Q: What is the target, and where does the binder sit?

A: It is a PRD domain of AcpA, a positive regulator of capsule synthesis in Bacillus anthracis. An antibody Fv is modelled against a largely helical site that mixes hydrophobic and charged side chains. Every structure and outcome here is a computed prediction, untested by experiment.

Q: Here are the sequences, each chain numbered sequentially rather than by an antibody scheme.

Target: PFTEYKEEMLIDYINYIEEKLEIVFYSNDKRRMAFIMTILFKRIKQGHKVKFSEWIIKETMESIYYKKIFEGKNVIKVNKNRSLNIEEQVLLVIMVKLSRYVSKDE

Starting binder: VH: EVQLVQSGAEVKKPGSSVKVSCKASGGTFSSFIISWVRQAPGQGLEWMGVIVIAYGRTNYAQKFQGRVTITADESTSTAYMELSSLRSEDTAVYYCARISIIRSAMDSWGQGTLVTVSS VL: NFMLTQPHSVSESPGKTVTISCTRSSGKSSGLIVQWYQQRPGSAPTTVIYENSRRPSGVPDRFSGSIDSSSNSASLTISGLKTEDEADYYCQSPGRRGGVLVFGGGTKLTVL

Structure prediction before any mutation:
Amino acid sequence: PFTEYKEEMLIDYINYIEEKLEIVFYSNDKRRMAFIMTILFKRIKQGHKVKFSEWIIKETMESIYYKKIFEGKNVIKVNKNRSLNIEEQVLLVIMVKLSRYVSKDE
Amino acid sequence: EVQLVQSGAEVKKPGSSVKVSCKASGGTFSSFIISWVRQAPGQGLEWMGVIVIAYGRTNYAQKFQGRVTITADESTSTAYMELSSLRSEDTAVYYCARISIIRSAMDSWGQGTLVTVSS
Amino acid sequence: NFMLTQPHSVSESPGKTVTISCTRSSGKSSGLIVQWYQQRPGSAPTTVIYENSRRPSGVPDRFSGSIDSSSNSASLTISGLKTEDEADYYCQSPGRRGGVLVFGGGTKLTVL
């Protein structure tokens, strides 16, 4: 059983997030996040709905974390040329907030 | 609406342990992040540690590392904080609080549990 | 980790504006994310500001928060001060390590 989301591709996404937030994730958290993201993005692509209330979407899009990750020139891709949709973006921000990291700005 | 109800006040002798409970109602307990914060009489808030219940992962303040244990029981929707080797300076009100991941803030607090350590 | 330093106390008359500072001892201001909590005597804290400047529903808009990148600090501003605002106020930030939290020492606000 082959998955569309390879762990190494999601590590690239995580490295991008580290740059935007100026943090370094702990190795175990990085791997866990990549694994969980692979499962969740696959389910969303297969048409399984992850439904967030309008309140959660609005609160997340106004968050400093969301703004640093998604407001800018670079766009995180699900595959080839598809950008993350709002549900995928919300999930990614939540996963980042759940992770342990060390701030780069020492 | 999430509500957190804590166990009652306790009087403990130095060298003993205390285990404070925090029962949640409302929401989905398995998705909660529960933080523990204490406040000595006349003093400020002091963060002790946190549990991410879905992962079963804990992080503790360095000051309490080795003395504090935070756990959760999903079957009873209850989080616990146990502090061992109690000293008189551990006399404080102990709070549990749920962290809203969406707001990055402690948005629901228990009523507090007074733990008095005296000989 | 770093420390968050707040003035021990501040006071001001009803109707006036007060500002409570929260200064982080180290780290770049670009990474500063601060929450503010109000604690009335005998009560658990409540959130008045989250993520630097955002206000939960039910908190009056006379409460505002800001950060000053040049001084590595955050501020809670309460305008139109009311006697019911008399309380202890705490700033809180994620620690240098995610999953660790830091509280400021607290500020007693007296409304005279």

The first round swaps E to Y at VL position 51 and R to H at VL position 54. What happens?

A: The pair is predicted to destabilize the complex severely, so the starting design remains the baseline. In CDR-L2, E51 forms a salt bridge with target K97, and R54 with target E59 and E62. The variant has no reliable pose. Losing that charge pairing is a likely cause, though the swaps cannot be judged separately.

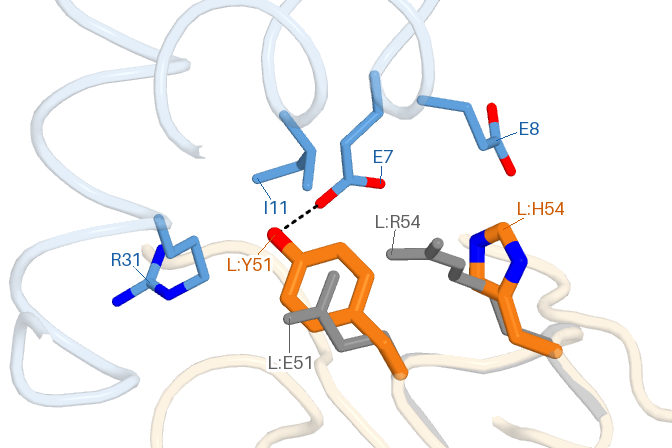
VL E51 to Y and R54 to H near target E7, E8, I11 and R31, with the old binder overlaid on the new pose, old side chains gray, new ones orange and target residues blue. Only one of the repeated predictions is pictured each time, with dashes for its possible hydrogen bonds; the text goes by what most predictions agree on, which may be fewer bonds.

Q: What about F to Y at VH position 32?

A: The calculation is indifferent, and the baseline stays. Neither ring makes steady contact with the target from this CDR-H1 position.

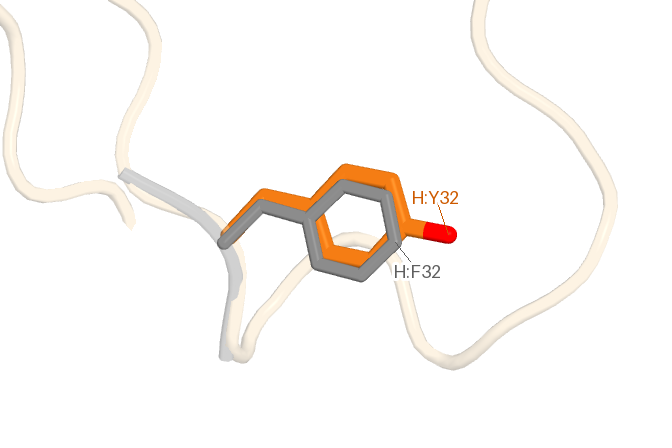
VH F32 to Y, with no target residue close enough to draw.

Q: And T to A at VH position 58?

A: It is favored by the calculation and enters the baseline. Neither residue steadily touches the target from CDR-H2, but the pose shifts. VH I33 and V52 gain packing against target Y101, while VH S104 loses its hydrogen bond to target K97. The benefit appears indirect.

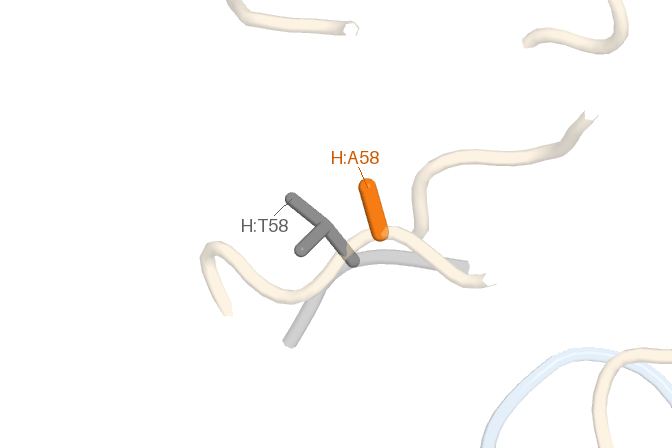
VH T58 to A, with no target residue in drawing range.

Q: How does P to H at VL position 94 fare?

A: It is inferior by the score and is dropped. In CDR-L3, proline rests against target R100, and histidine also reaches Y101. However, VL G95 loses its backbone hydrogen bond to target R100, which may outweigh the added packing.

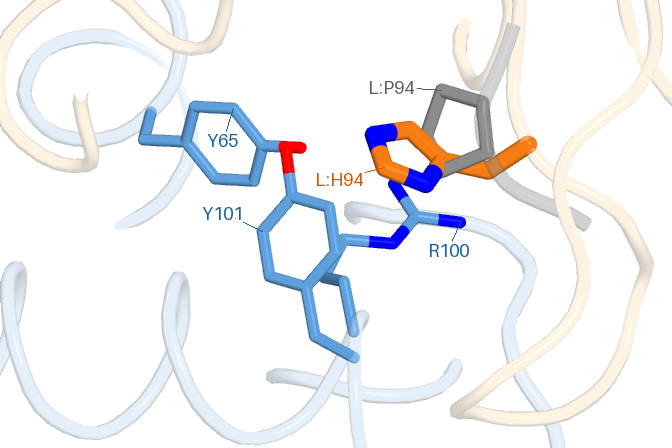
VL P94 to H beside target Y65, R100 and Y101.

Q: What does Y to F at VH position 55 do?

A: It is predicted to be tolerated, without gain, so tyrosine stays. Removing the hydroxyl in CDR-H2 trades a hydrogen bond to target R32 for packing against R32 and L98, apparently an even exchange.

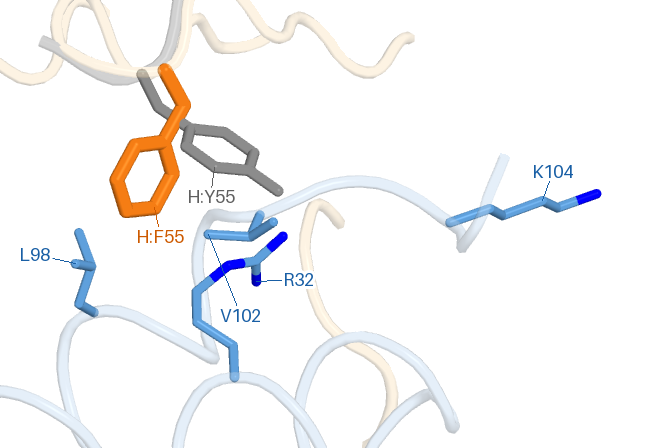
VH Y55 to F among target R32, L98, V102 and K104.

Q: Suppose I goes to W at VH position 101, and S to N at VL position 30?

A: The result is level with the baseline, and neither is kept. In CDR-H3, tryptophan retains target L98 and reaches I94, but gives up isoleucine's contacts with K97 and Y101. In CDR-L1, asparagine preserves the backbone hydrogen bond to target K68.

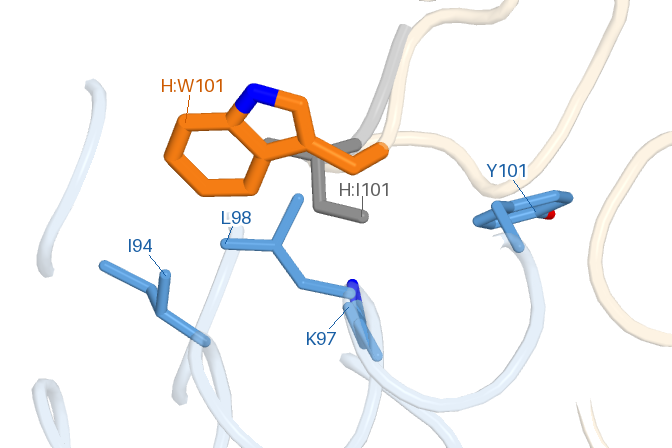
VH I101 to W with target I94, K97, L98 and Y101.

Q: Next, E to L at VL position 51 with R to I at VL position 96?

A: This round is predicted to be highly damaging and is discarded. No dependable pose emerges. Leucine cannot reproduce E51's salt bridge to target K97 or its hydrogen bonds to S63 and I64. VL R96 bonds to target V24 through its backbone, so position 51 is the likelier culprit, though it is not isolated.

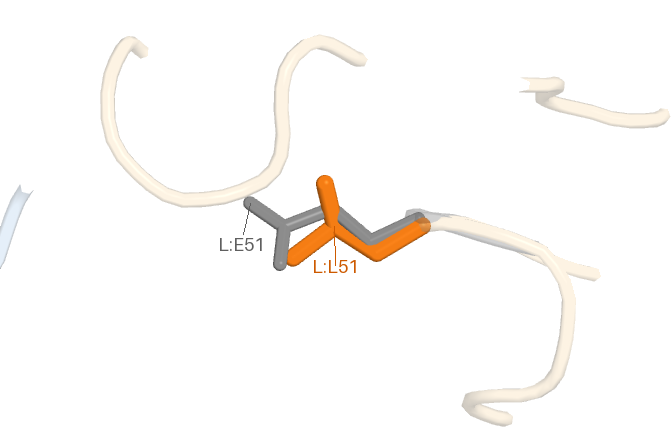
VL E51 to L, with the old binder overlaid on the new pose and no target residue near enough to draw.

Q: And G to N at VL position 27?

A: The calculation disfavors it, so glycine stays. Glycine grazes target E22 from CDR-L1, while asparagine makes no lasting contact. VL R24 and K28 also lose their hold on E22, suggesting that the loop settles differently.

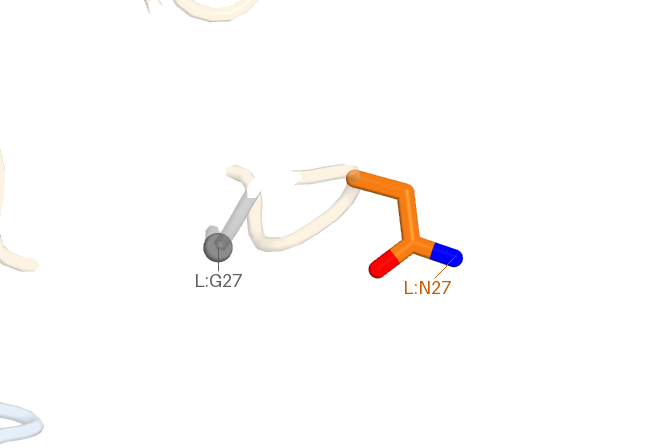
VL G27 to N, with the old binder superimposed on the new pose and no target residue in range.

Q: What of R to Y at VL position 96?

A: It is neutral by the score and is not adopted. Both residues make the same backbone hydrogen bond with target V24, so the side chain seems to matter little.

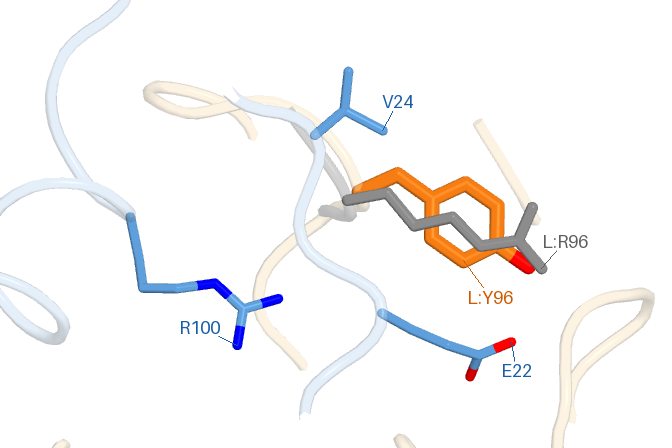
VL R96 to Y near target E22, V24 and R100.

Q: How about I to V at VH position 102?

A: The prediction hardly moves, and isoleucine stays. Valine keeps this CDR-H3 residue's packing against target W55 and E59 and its backbone bond to K97, touching I56 in place of I94. Either branched hydrophobic residue seems to fit.

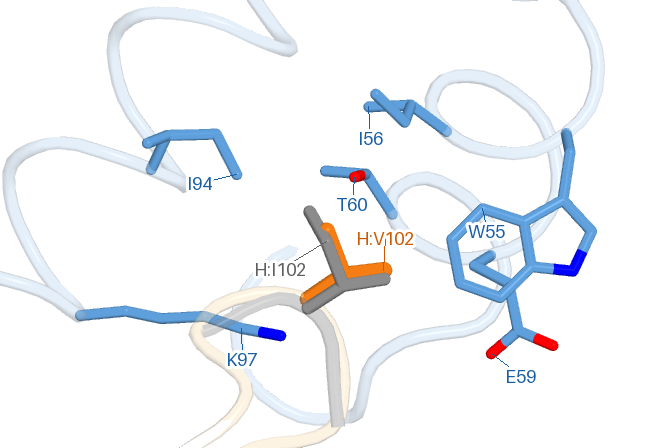
VH I102 to V among target W55, I56, E59, T60, I94 and K97.

Q: Then P to D at VL position 94 with G to L at VL position 98?

A: Together they are predicted to be tolerated, leaving the baseline unchanged. Aspartate adds a hydrogen bond to target Y101, and leucine lies against target F25, D29, S99 and R100, whereas glycine only skims the surface. Lost CDR-L1 bonds to target E22 may offset those gains.

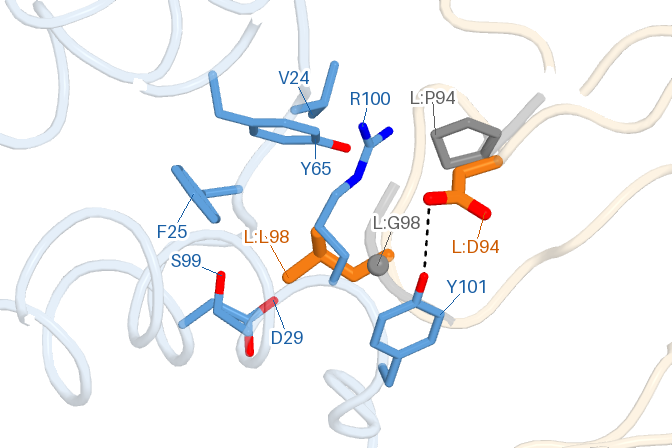
VL P94 to D and G98 to L with target F25, D29, S99, R100 and Y101.

Q: What about I to F at VL position 33 with P to H at VL position 94?

A: The pair is predicted to stabilize the complex, and both carry forward. In CDR-L1, isoleucine covers target I64 and Y65, and phenylalanine extends to L21 and I23 as well. Histidine again adds target Y101. Since histidine alone is disfavored, the larger ring at position 33 probably drives the gain by covering more hydrophobic surface.

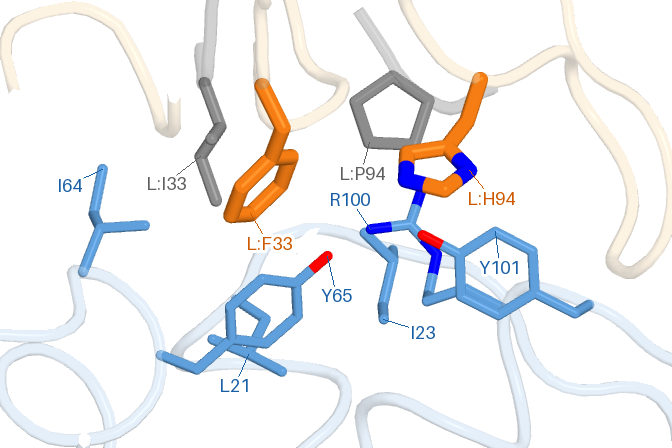
VL I33 to F and P94 to H with target L21, I23, I64, Y65, R100 and Y101.

Q: And G to V at VL position 99?

A: It is far inferior by the score and is rejected. This CDR-L3 glycine bonds backbone to backbone with target R100 and V102, and the valine variant cannot be placed with confidence. A side chain may crowd that close approach or distort the loop.

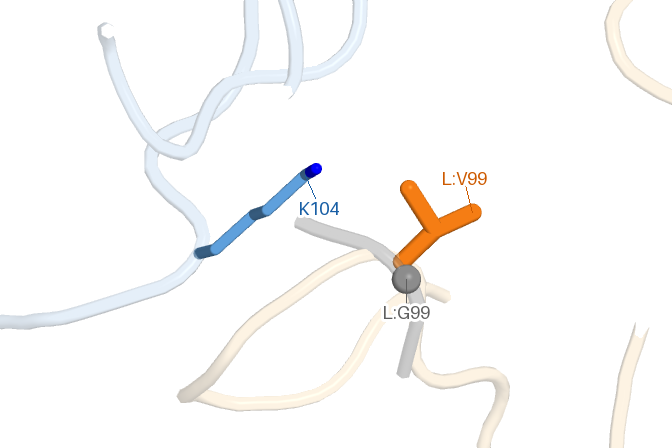
VL G99 to V near target K104, with the old binder overlaid on the new pose.

Q: What follows from H to V at VL position 94?

A: The calculation has no clear preference, so histidine stays. Valine still touches target R100 but loses Y101, further suggesting that VL F33 supplies the earlier gain.

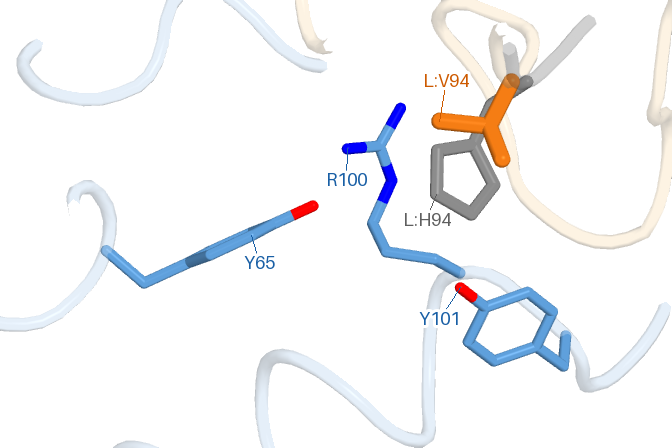
VL H94 to V beside target Y65, R100 and Y101.

Q: How does N to I at VL position 52 compare?

A: It is predicted to destabilize the complex and is left out. Both residues merely brush target I64, which does not explain the result. Elsewhere, VH S104 loses its hydrogen bond to target K97 and VL F33 loses target L21, which may contribute.

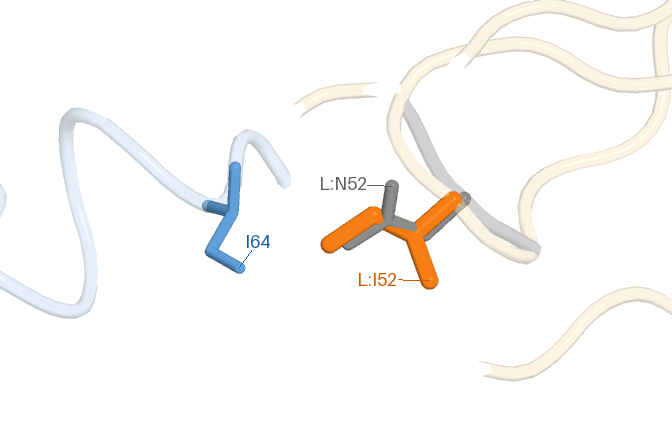
VL N52 to I beside target I64.

Q: And G to D at VL position 98?

A: It is predicted to be slightly advantageous and joins the baseline. Aspartate replaces glancing contacts with packing against target S99 and R100 and a salt bridge to R100. Repulsion from nearby target D29 may limit the benefit.

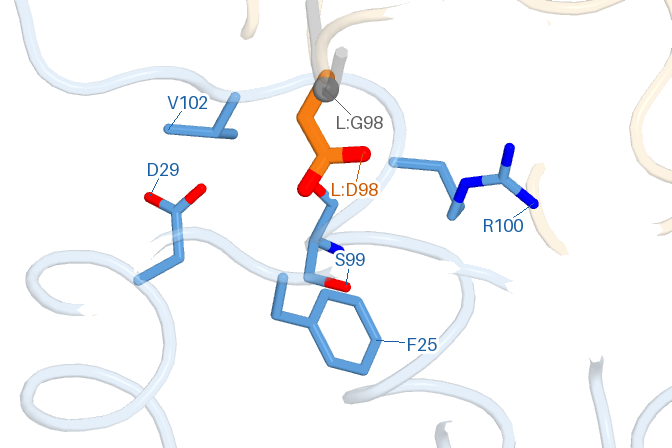
VL G98 to D among target F25, D29, S99, R100 and V102.

Q: What about G to S at VL position 99?

A: The calculation strongly disfavors it, so glycine remains. Glycine's backbone bonds to target R100, while serine yields no trustworthy pose. As with valine, a need for glycine's compactness or backbone freedom is plausible.

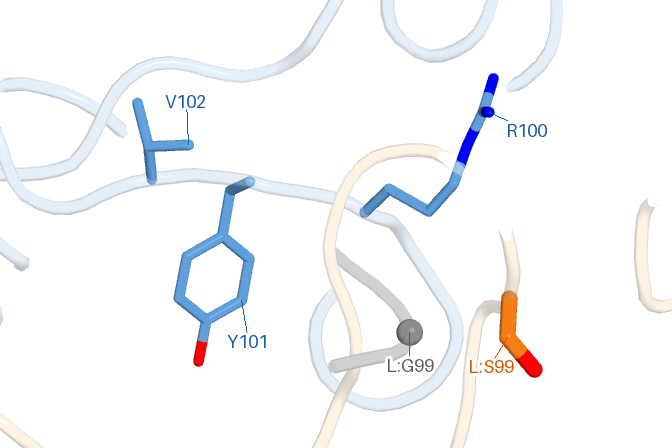
VL G99 to S with target R100, Y101 and V102.

Q: Now R to L at VL position 97?

A: It is predicted to be very damaging and is not kept. Arginine lies against target Y26. With leucine the pose shifts, this residue meets target K97 instead, and VH I33 and V52 lose target Y101. Arginine may help set the binder's orientation.

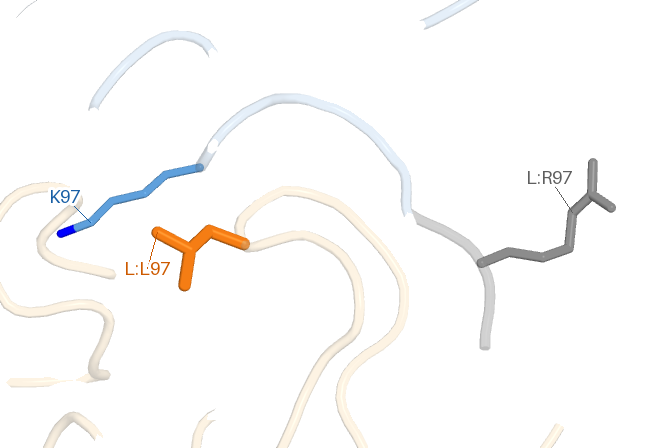
VL R97 to L near target K97, with the old binder superimposed on the new pose.

Q: And V to M at VH position 50?

A: It is about even by the score, so valine stays. Methionine turns a light CDR-H2 touch on target Y101 into fuller packing, perhaps offset by VH I101 losing its backbone bond to target K97.

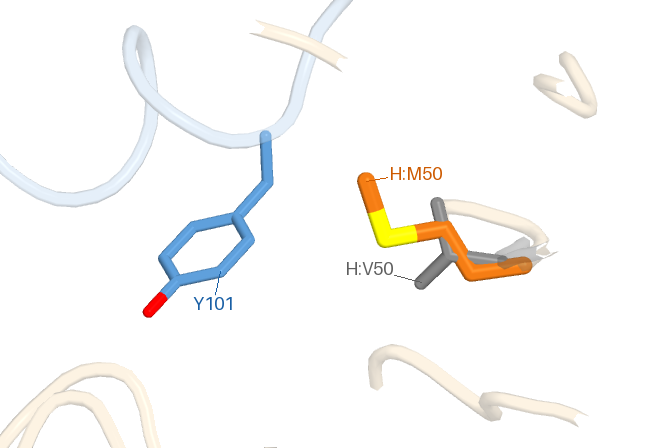
VH V50 to M beside target Y101.

Q: Which design comes out best overall?

A: The one carrying VH A58 and VL F33, H94 and D98. It is far superior to the start by the score, and its interface is confidently predicted.

Final binder: VH: EVQLVQSGAEVKKPGSSVKVSCKASGGTFSSFIISWVRQAPGQGLEWMGVIVIAYGRANYAQKFQGRVTITADESTSTAYMELSSLRSEDTAVYYCARISIIRSAMDSWGQGTLVTVSS VL: NFMLTQPHSVSESPGKTVTISCTRSSGKSSGLFVQWYQQRPGSAPTTVIYENSRRPSGVPDRFSGSIDSSSNSASLTISGLKTEDEADYYCQSHGRRDGVLVFGGGTKLTVL

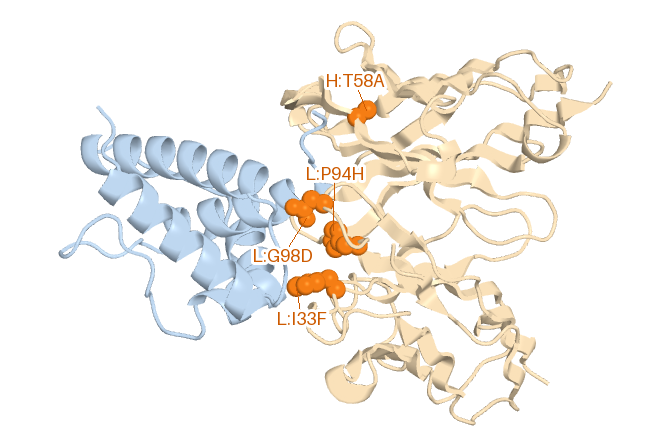
The whole final complex, with the target pale blue, the binder pale orange and side chains that differ from the start as orange spheres.

Q: So what does this target want from a binder?

A: The predictions favor hydrophobic packing flanked by matched charges. An aromatic ring at VL 33 covers target L21, I23, I64 and Y65. Hydrophobic residues at VH 101 and 102, with some latitude in size, meet target W55, I94 and L98, while both chains surround target Y101.

For charge, they favor glutamate at VL 51 facing target K97, arginine at VL 54 facing target E59 and E62 and, slightly, aspartate at VL 98 facing target R100. The evidence for VL 51 and 54 comes from paired swaps. Alanine at VH 58 seems to help through the pose.

They disfavor replacing the glycines at VL 27 and especially 99, or putting a branched hydrophobic residue at VL 52 or 97. Extra contacts alone often bring no predicted gain, particularly when existing hydrogen bonds are lost in exchange.